A proline in a loop of the target, a metal-binding protein from Pseudomonadota, lay at the center of this site, with both CDR2 and CDR3 of the starting nanobody gathered around it. All structures and binding effects here were computed, not measured, and may be mistaken.

Target sequence: MTSRRSLMLGAAAAAALFPALGARATGPAITVHKDPSCGCCDGWVEHLRRAGFQVAVAEGDVQAAKHSLGVPEDLASCHTATVGGYVVEGHVPAHAITRLLAERPTIAGLAVPGMPAGSPGMEGGRPETYAVIAFAPAGRSTFGRYREARPA

Starting nanobody: QVQLVESGGGSVQAGGSLRLSCAASGQPISSLNFGWFRQAPGKEREGVAALFAGNGRAYYADSVKGRFTVSLDNAKNTVYLQMNSLKPEDTALYYCAATKNYFTWSGDDLDKMYWGQGTQVTVSA

This is the structural model for those sequences.
Amino acid sequence: MTSRRSLMLGAAAAAALFPALGARATGPAITVHKDPSCGCCDGWVEHLRRAGFQVAVAEGDVQAAKHSLGVPEDLASCHTATVGGYVVEGHVPAHAITRLLAERPTIAGLAVPGMPAGSPGMEGGRPETYAVIAFAPAGRSTFGRYREARPA
Amino acid sequence: QVQLVESGGGSVQAGGSLRLSCAASGQPISSLNFGWFRQAPGKEREGVAALFAGNGRAYYADSVKGRFTVSLDNAKNTVYLQMNSLKPEDTALYYCAATKNYFTWSGDDLDKMYWGQGTQVTVSA
Repeated sequence: MTSRRSLMLGAAAAAALFPALGARATGPAITVHKDPSCGCCDGWVEHLRRAGFQVAVAEGDVQAAKHSLGVPEDLASCHTATVGGYVVEGHVPAHAITRLLAERPTIAGLAVPGMPAGSPGMEGGRPETYAVIAFAPAGRSTFGRYREARPA
Repeated sequence: QVQLVESGGGSVQAGGSLRLSCAASGQPISSLNFGWFRQAPGKEREGVAALFAGNGRAYYADSVKGRFTVSLDNAKNTVYLQMNSLKPEDTALYYCAATKNYFTWSGDDLDKMYWGQGTQVTVSA
């Protein structure tokens, strides 16, 4: 059997095409729990998609999700997300999430309490500088400070 | 209602290992957030580990990182704390606690959790 050459050519052509098709979009996967009617949550989701995240939206009981994920009540915002084993609460900039995933600190997650003006999904007003809070069972710290979507 | 029963405590020499069990009844452990706590004589109770149902990720106090591991067995409705490389300062009464809500190891919500009665761990030099 001297047709190994034809098989190799056939295999090479087949291998080059298909498992990569529709394979991973480049960014990390993030699941977002939000109320269906939340407009600023949609703006935040779009911010993440523009930054390259693969966003899946789970609509339903957002409060139940926050409880099971261990979101502190006083840090709560309108939506809750998970990415890379971390919780991301509220209008956290994509830049902060990217840093979180690169550094992988031993924390539960990041939060932006409330809806600071100019944070991702809250564009249009007078932007304010806001803190991104790192939280864990042991306590909290400031992860970084931001204005609009960028470190301040 | 949730009831928690700890077991697996005992005496061990420094460098030894123990595995604590926290058997839960009344609710599936998959629906609960868990904390392991300890209290040495004359000391304040402190958090040791936490496990939140929504992501299954365990969190550890700095003093036990790399030595202690939390795991669970849904079929037995039981949470475990594997304690390796034990030191005399690990001597304490160990508690598990559970809730459907968030918690921190020092937050105001600790008194709302379901608590076990504790199991003693004694580590001799």

Numbering runs sequentially along each chain, with no antibody scheme. That proline, target P137, initially contacted binder A50, F52, Y59, T104 and W105. Nearby, binder N33, A53 and G54 hydrogen-bonded to the target's helical H67 and S68. Each trial edited the baseline, meaning the best design so far.

Versus the starting baseline, Y59V was predicted to bind better. In CDR2, valine kept the tyrosine's packing against target I107, A108 and P137, so a compact hydrophobic group apparently sufficed. Binder N55 gained a hydrogen bond to the target's G85 backbone, while binder F52 lost contact with P137. The edit was kept.

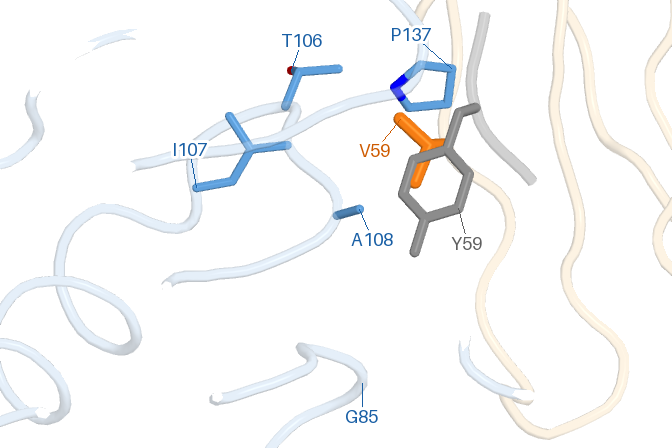
Y59V beside target I107, A108 and P137, with the old side chain gray, the new one orange and target residues blue. In every panel, a dashed line is a polar contact in that particular model; the text follows the consensus of the predictions, so the two can differ.

For N101G, in CDR3, predicted binding was on par with the baseline. Asparagine and glycine both just grazed target H67, suggesting that the amide contributed little. The baseline stood.

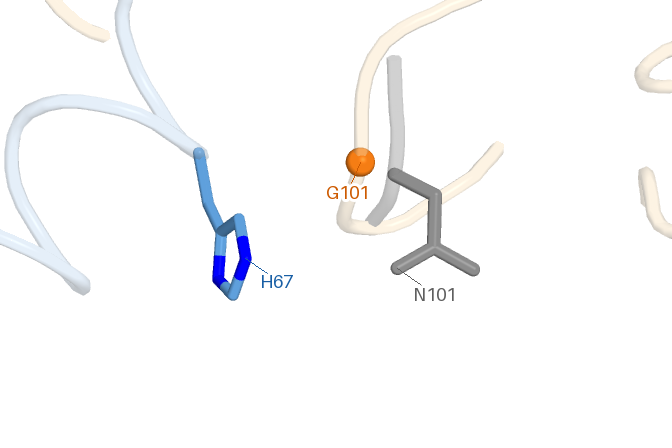
N101G near target H67.

The model suggested that F103I lowered affinity. Either side chain at this CDR3 position only brushed target P137, and binder N55 and Y102 actually gained packing on target L69 and P137, respectively. The contacts did not explain the loss, and the edit was dropped.

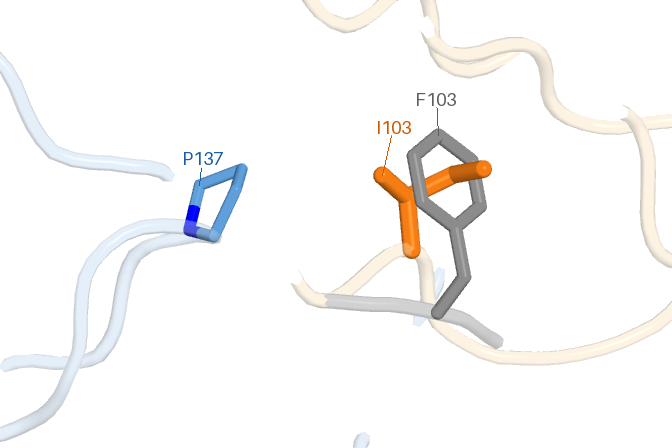
F103I near target P137.

Together, Y102F, F103I and T104S were predicted to stabilize the complex. Y102 had rested on target G70, V71 and P72; phenylalanine gave up V71 but added F135, A136 and P137. Losing the hydroxyl may have let the ring settle into this largely nonpolar patch. S104 touched P137 more lightly than threonine had, and position 103 stayed marginal.

Elsewhere, binder F52 regained P137 and N55 packed against L69, while binder R57 lost its packing on target G85, and V59 on target I107 and A108. No edit could be credited individually, but all three entered the baseline, including the one that had hurt alone.

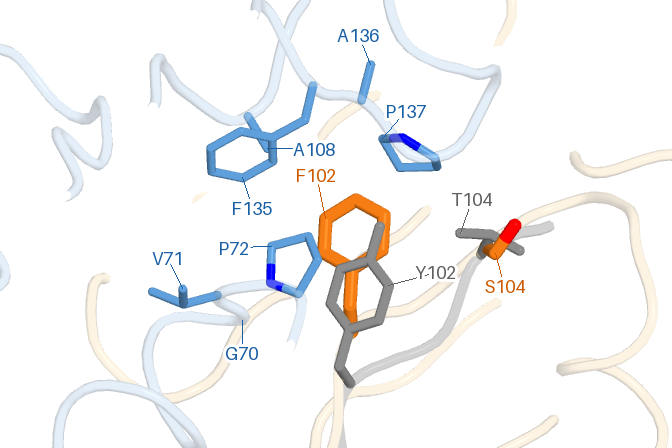
Y102F and T104S with target G70, V71, P72 and F135 through P137.

Against this new baseline, A53G was expected to bind worse. The CDR2 alanine had lightly touched target S68, whereas glycine made no lasting contact. Binder V59 recovered target A108, but the F52 contact with P137 and the N55 hydrogen bond to G85 disappeared. Glycine may have loosened the loop, and alanine stayed.

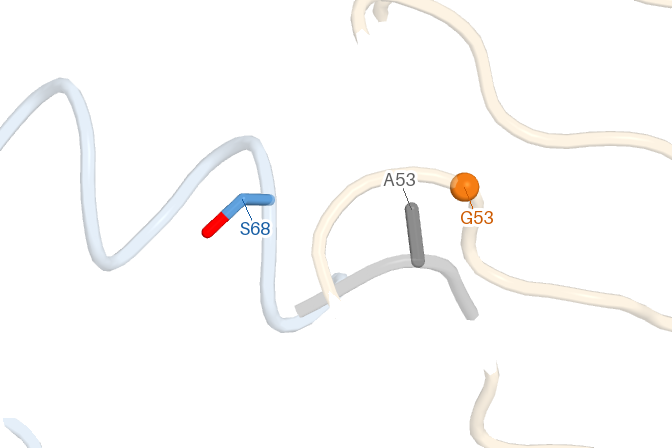
A53G beside target S68.

The variant combining A53G, R57Y and S104E had far weaker predicted binding, and could not be placed reliably on the target. Binder R57 had packed against target Y86 and hydrogen-bonded to the I107 backbone, a reach tyrosine might not reproduce. Glutamate also put a charge near P137, and A53G had already been unfavorable. The blame could not be divided, and none was kept.

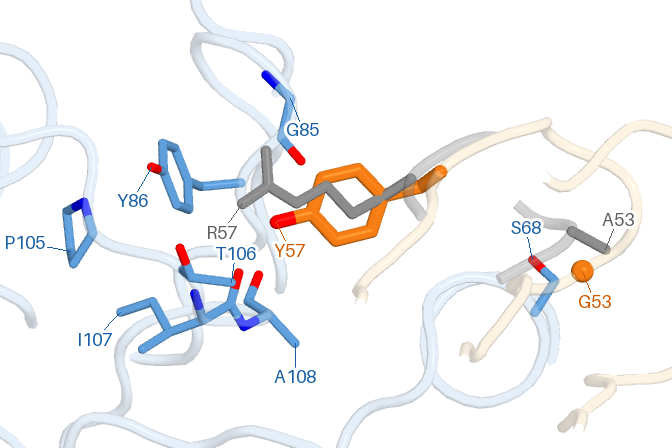
R57Y and A53G overlaid on the earlier pose, near target S68, Y86 and I107.

The model put affinity far lower after N101D, with no dependable binding pose. The asparagine had lain at the fringe of target H67 and E73. Since glycine had been tolerated here, the likelier problem was the added negative charge near E73, rather than loss of the amide. The edit was rejected.

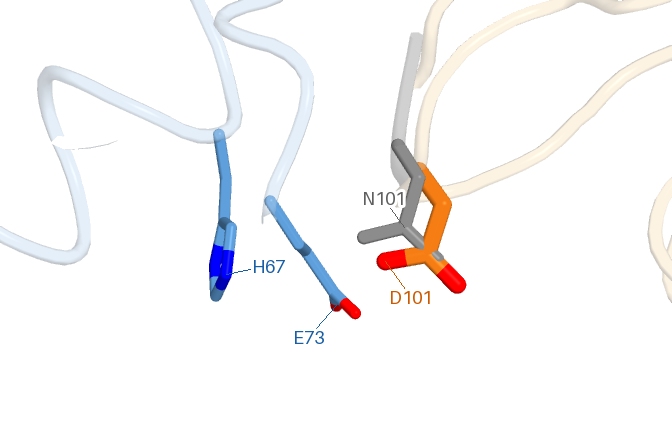
N101D overlaid on the earlier pose, near target H67 and E73.

G107P came out as stabilizing the modelled complex. Neither residue at this CDR3 position held a contact with the target, so the interface offered no direct explanation. Proline restricts the backbone and may have helped hold the loop in a binding shape. It joined the baseline.

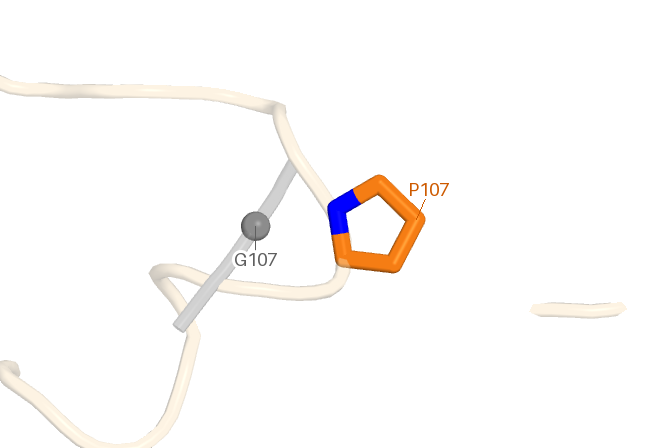
G107P, with no target residue close enough to draw.

Compared with that baseline, S104Q plus W105P was predicted to bind far worse, leaving no trustworthy pose. S104 had only skimmed target P137, but binder W105 had packed against P137 and A138 and shared a backbone hydrogen bond with P137. Proline lacks both the broad ring and a backbone NH, making it the natural suspect, though neither edit was tested alone. Both were discarded.

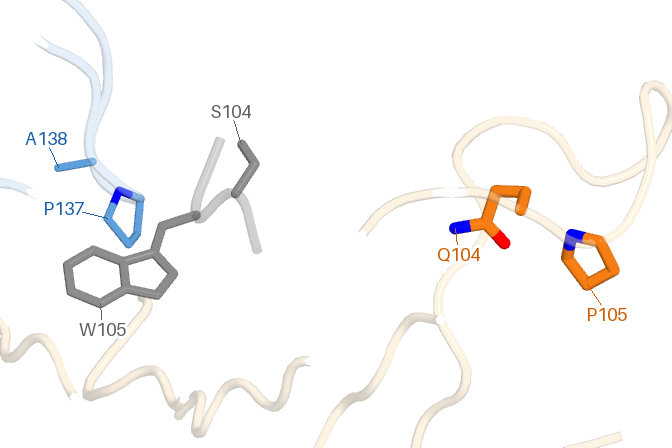
W105P and S104Q overlaid on the earlier pose, beside target P137 and A138.

For I103R, computed binding was much weaker than the baseline's, and the pose was uncertain. Isoleucine had made only glancing contact with target P137, which did not account for so large an effect. Perhaps a hydrophobic side chain here supported CDR3 itself. Isoleucine remained.

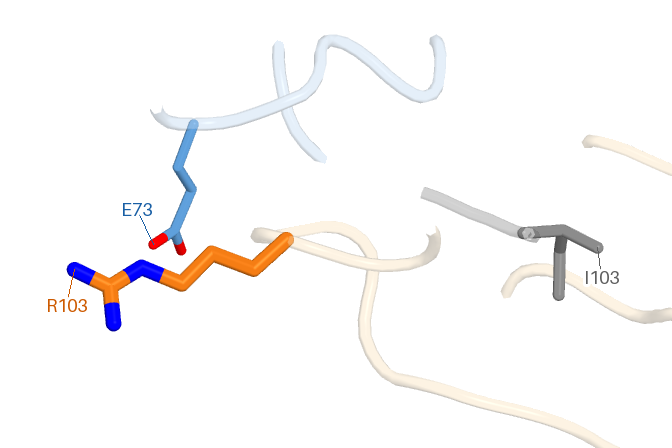
I103R overlaid on the earlier pose, near target E73.

The model suggested that I29V left affinity about where it was. This CDR1 position had no persistent target contact before or after, consistent with a conservative trim away from the interface. It was not adopted.

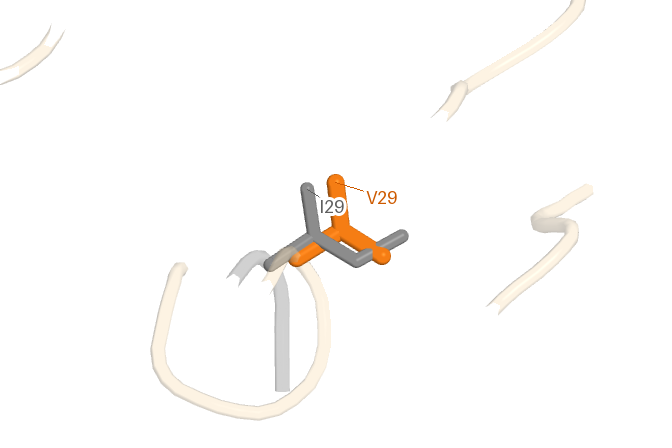
I29V, with no target residue close enough to draw.

Pairing G54Y with V59T strongly destabilized the predicted complex, and no convincing pose emerged. Binder G54 had formed a backbone hydrogen bond with target S68, and V59 had packed against P137. One edit added bulk beside the helix and the other put a hydroxyl into a nonpolar contact, so either could have hurt. Neither was retained.

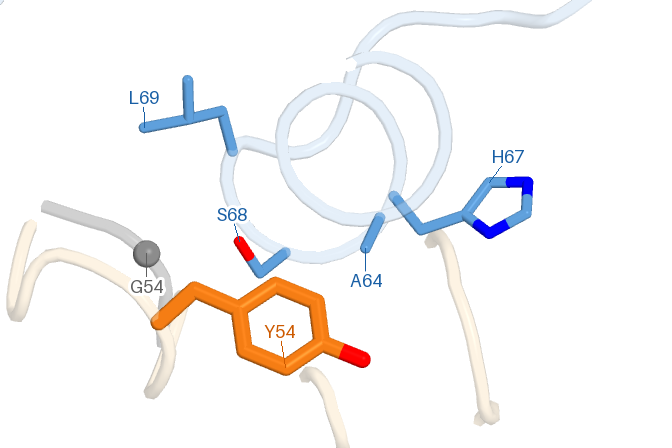
G54Y overlaid on the earlier pose, near target A64, H67, S68 and L69.

Versus the baseline, N101G with D108A was predicted to bind better. Position 101 went from grazing target H67 and E73 to grazing H67 and G70, while binder position 108, also in CDR3, had no stable target contact either way. N101G had been neutral earlier, hinting that removing the aspartate mattered, but the background had changed and D108A was never isolated. Both were carried forward.

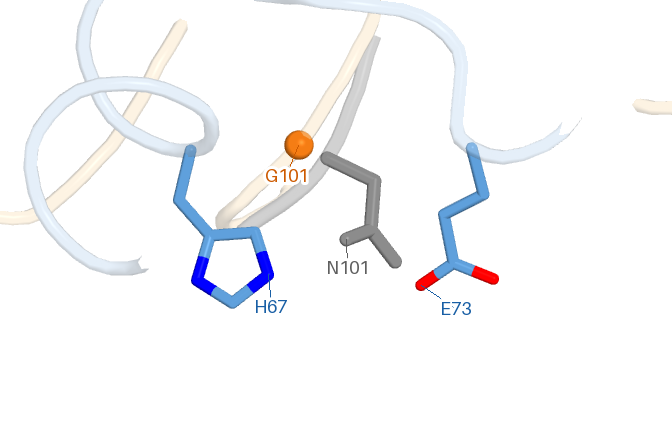
N101G near target H67 and E73.

The N33G variant's predicted binding fell far below the updated baseline's, with no reliable placement. This CDR1 asparagine had hydrogen-bonded to the backbone of target H67. Glycine has no side chain to do that, so the edit probably removed an anchor. N33 stayed.

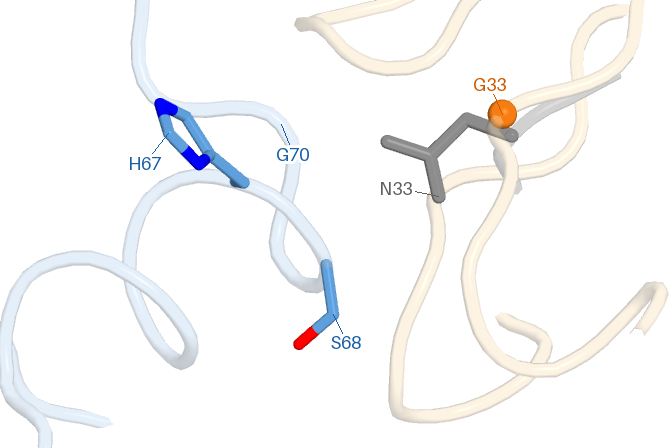
N33G overlaid on the earlier pose, near target H67, S68 and G70.

According to the model, G54Y alone left affinity much lower, again without a credible pose. The backbone bond to target S68 had held the glycine close to the helix, probably leaving no room for a ring. This edit could therefore have accounted for the earlier loss with V59T, whose own effect remained unknown. Glycine was retained.

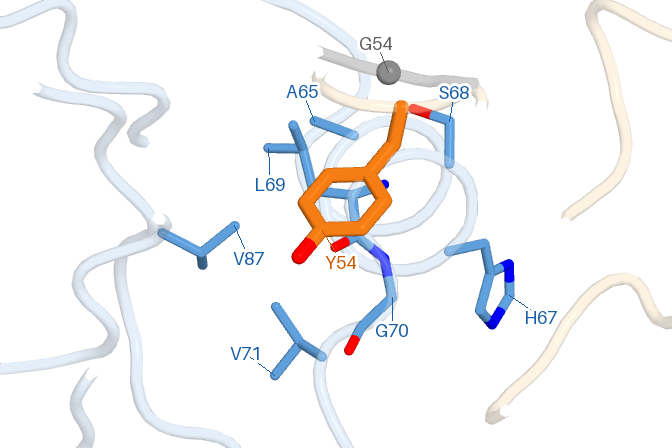
G54Y overlaid on the earlier pose, near target H67 through V71 and V87.

I103T was computed to destabilize the complex severely, and its pose was unresolved. Again, the isoleucine's faint contact with target P137 explained little. Threonine is branched like isoleucine but smaller and polar, so, together with the arginine result, this pointed to a need for hydrophobic bulk. The baseline was unchanged.

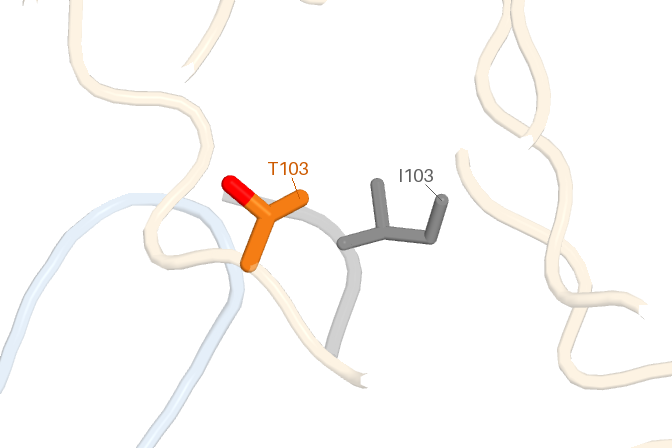
I103T overlaid on the earlier pose, with no target residue close enough to draw.

Relative to the baseline, F52N with V59M was expected to bind far worse, and the model settled on no firm pose. Binder F52 had bridged target L69, G70 and P137, while V59 had packed against target A108 and P137. A small polar asparagine would probably cover that surface poorly, and the longer methionine might have crowded it. Their effects were not separated, and both were dropped.

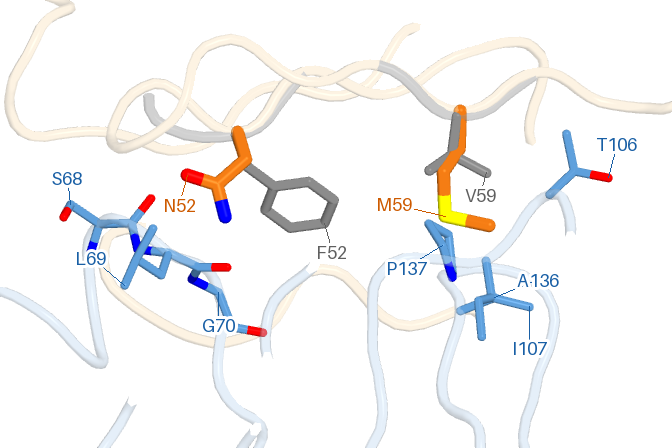
V59M and F52N overlaid on the earlier pose, near target L69, G70, I107 and P137.

The best design overall carried Y59V, N101G, Y102F, F103I, T104S, G107P and D108A. It was predicted to bind far better than the start, with a confidently modelled interface.

Final nanobody: QVQLVESGGGSVQAGGSLRLSCAASGQPISSLNFGWFRQAPGKEREGVAALFAGNGRAVYADSVKGRFTVSLDNAKNTVYLQMNSLKPEDTALYYCAATKGFISWSPADLDKMYWGQGTQVTVSA

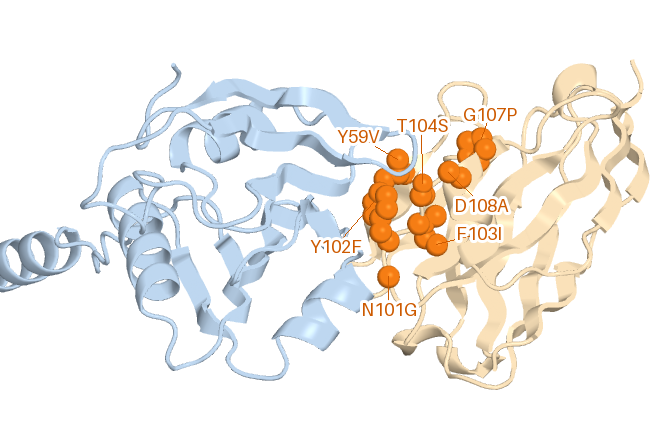
The whole final complex, with the target pale blue, the binder pale orange and side chains that differ from the start as orange spheres.

Overall, the predictions favored a nonpolar collar around target P137: aromatic side chains at binder 52, 102 and 105, with compact A50 and V59. Around it, they favored hydrogen bonds to the target's backbone, from N33 to H67, N55 to G85, R57 to P105 and I107, and W105 to P137. Beside target S68, they preferred alanine at binder 53 and glycine at 54, both bonding through their backbones. Within CDR3, they favored a hydrophobic residue at 103, proline at 107, and G101 together with A108, despite little direct contact.

The clearest things to avoid, by these predictions, were glycine at binder 33 or 53, a bulky ring at 54, aspartate at 101, and arginine or threonine at 103. Replacing F52, R57 or W105 also looked risky, although those edits were only tried in combinations.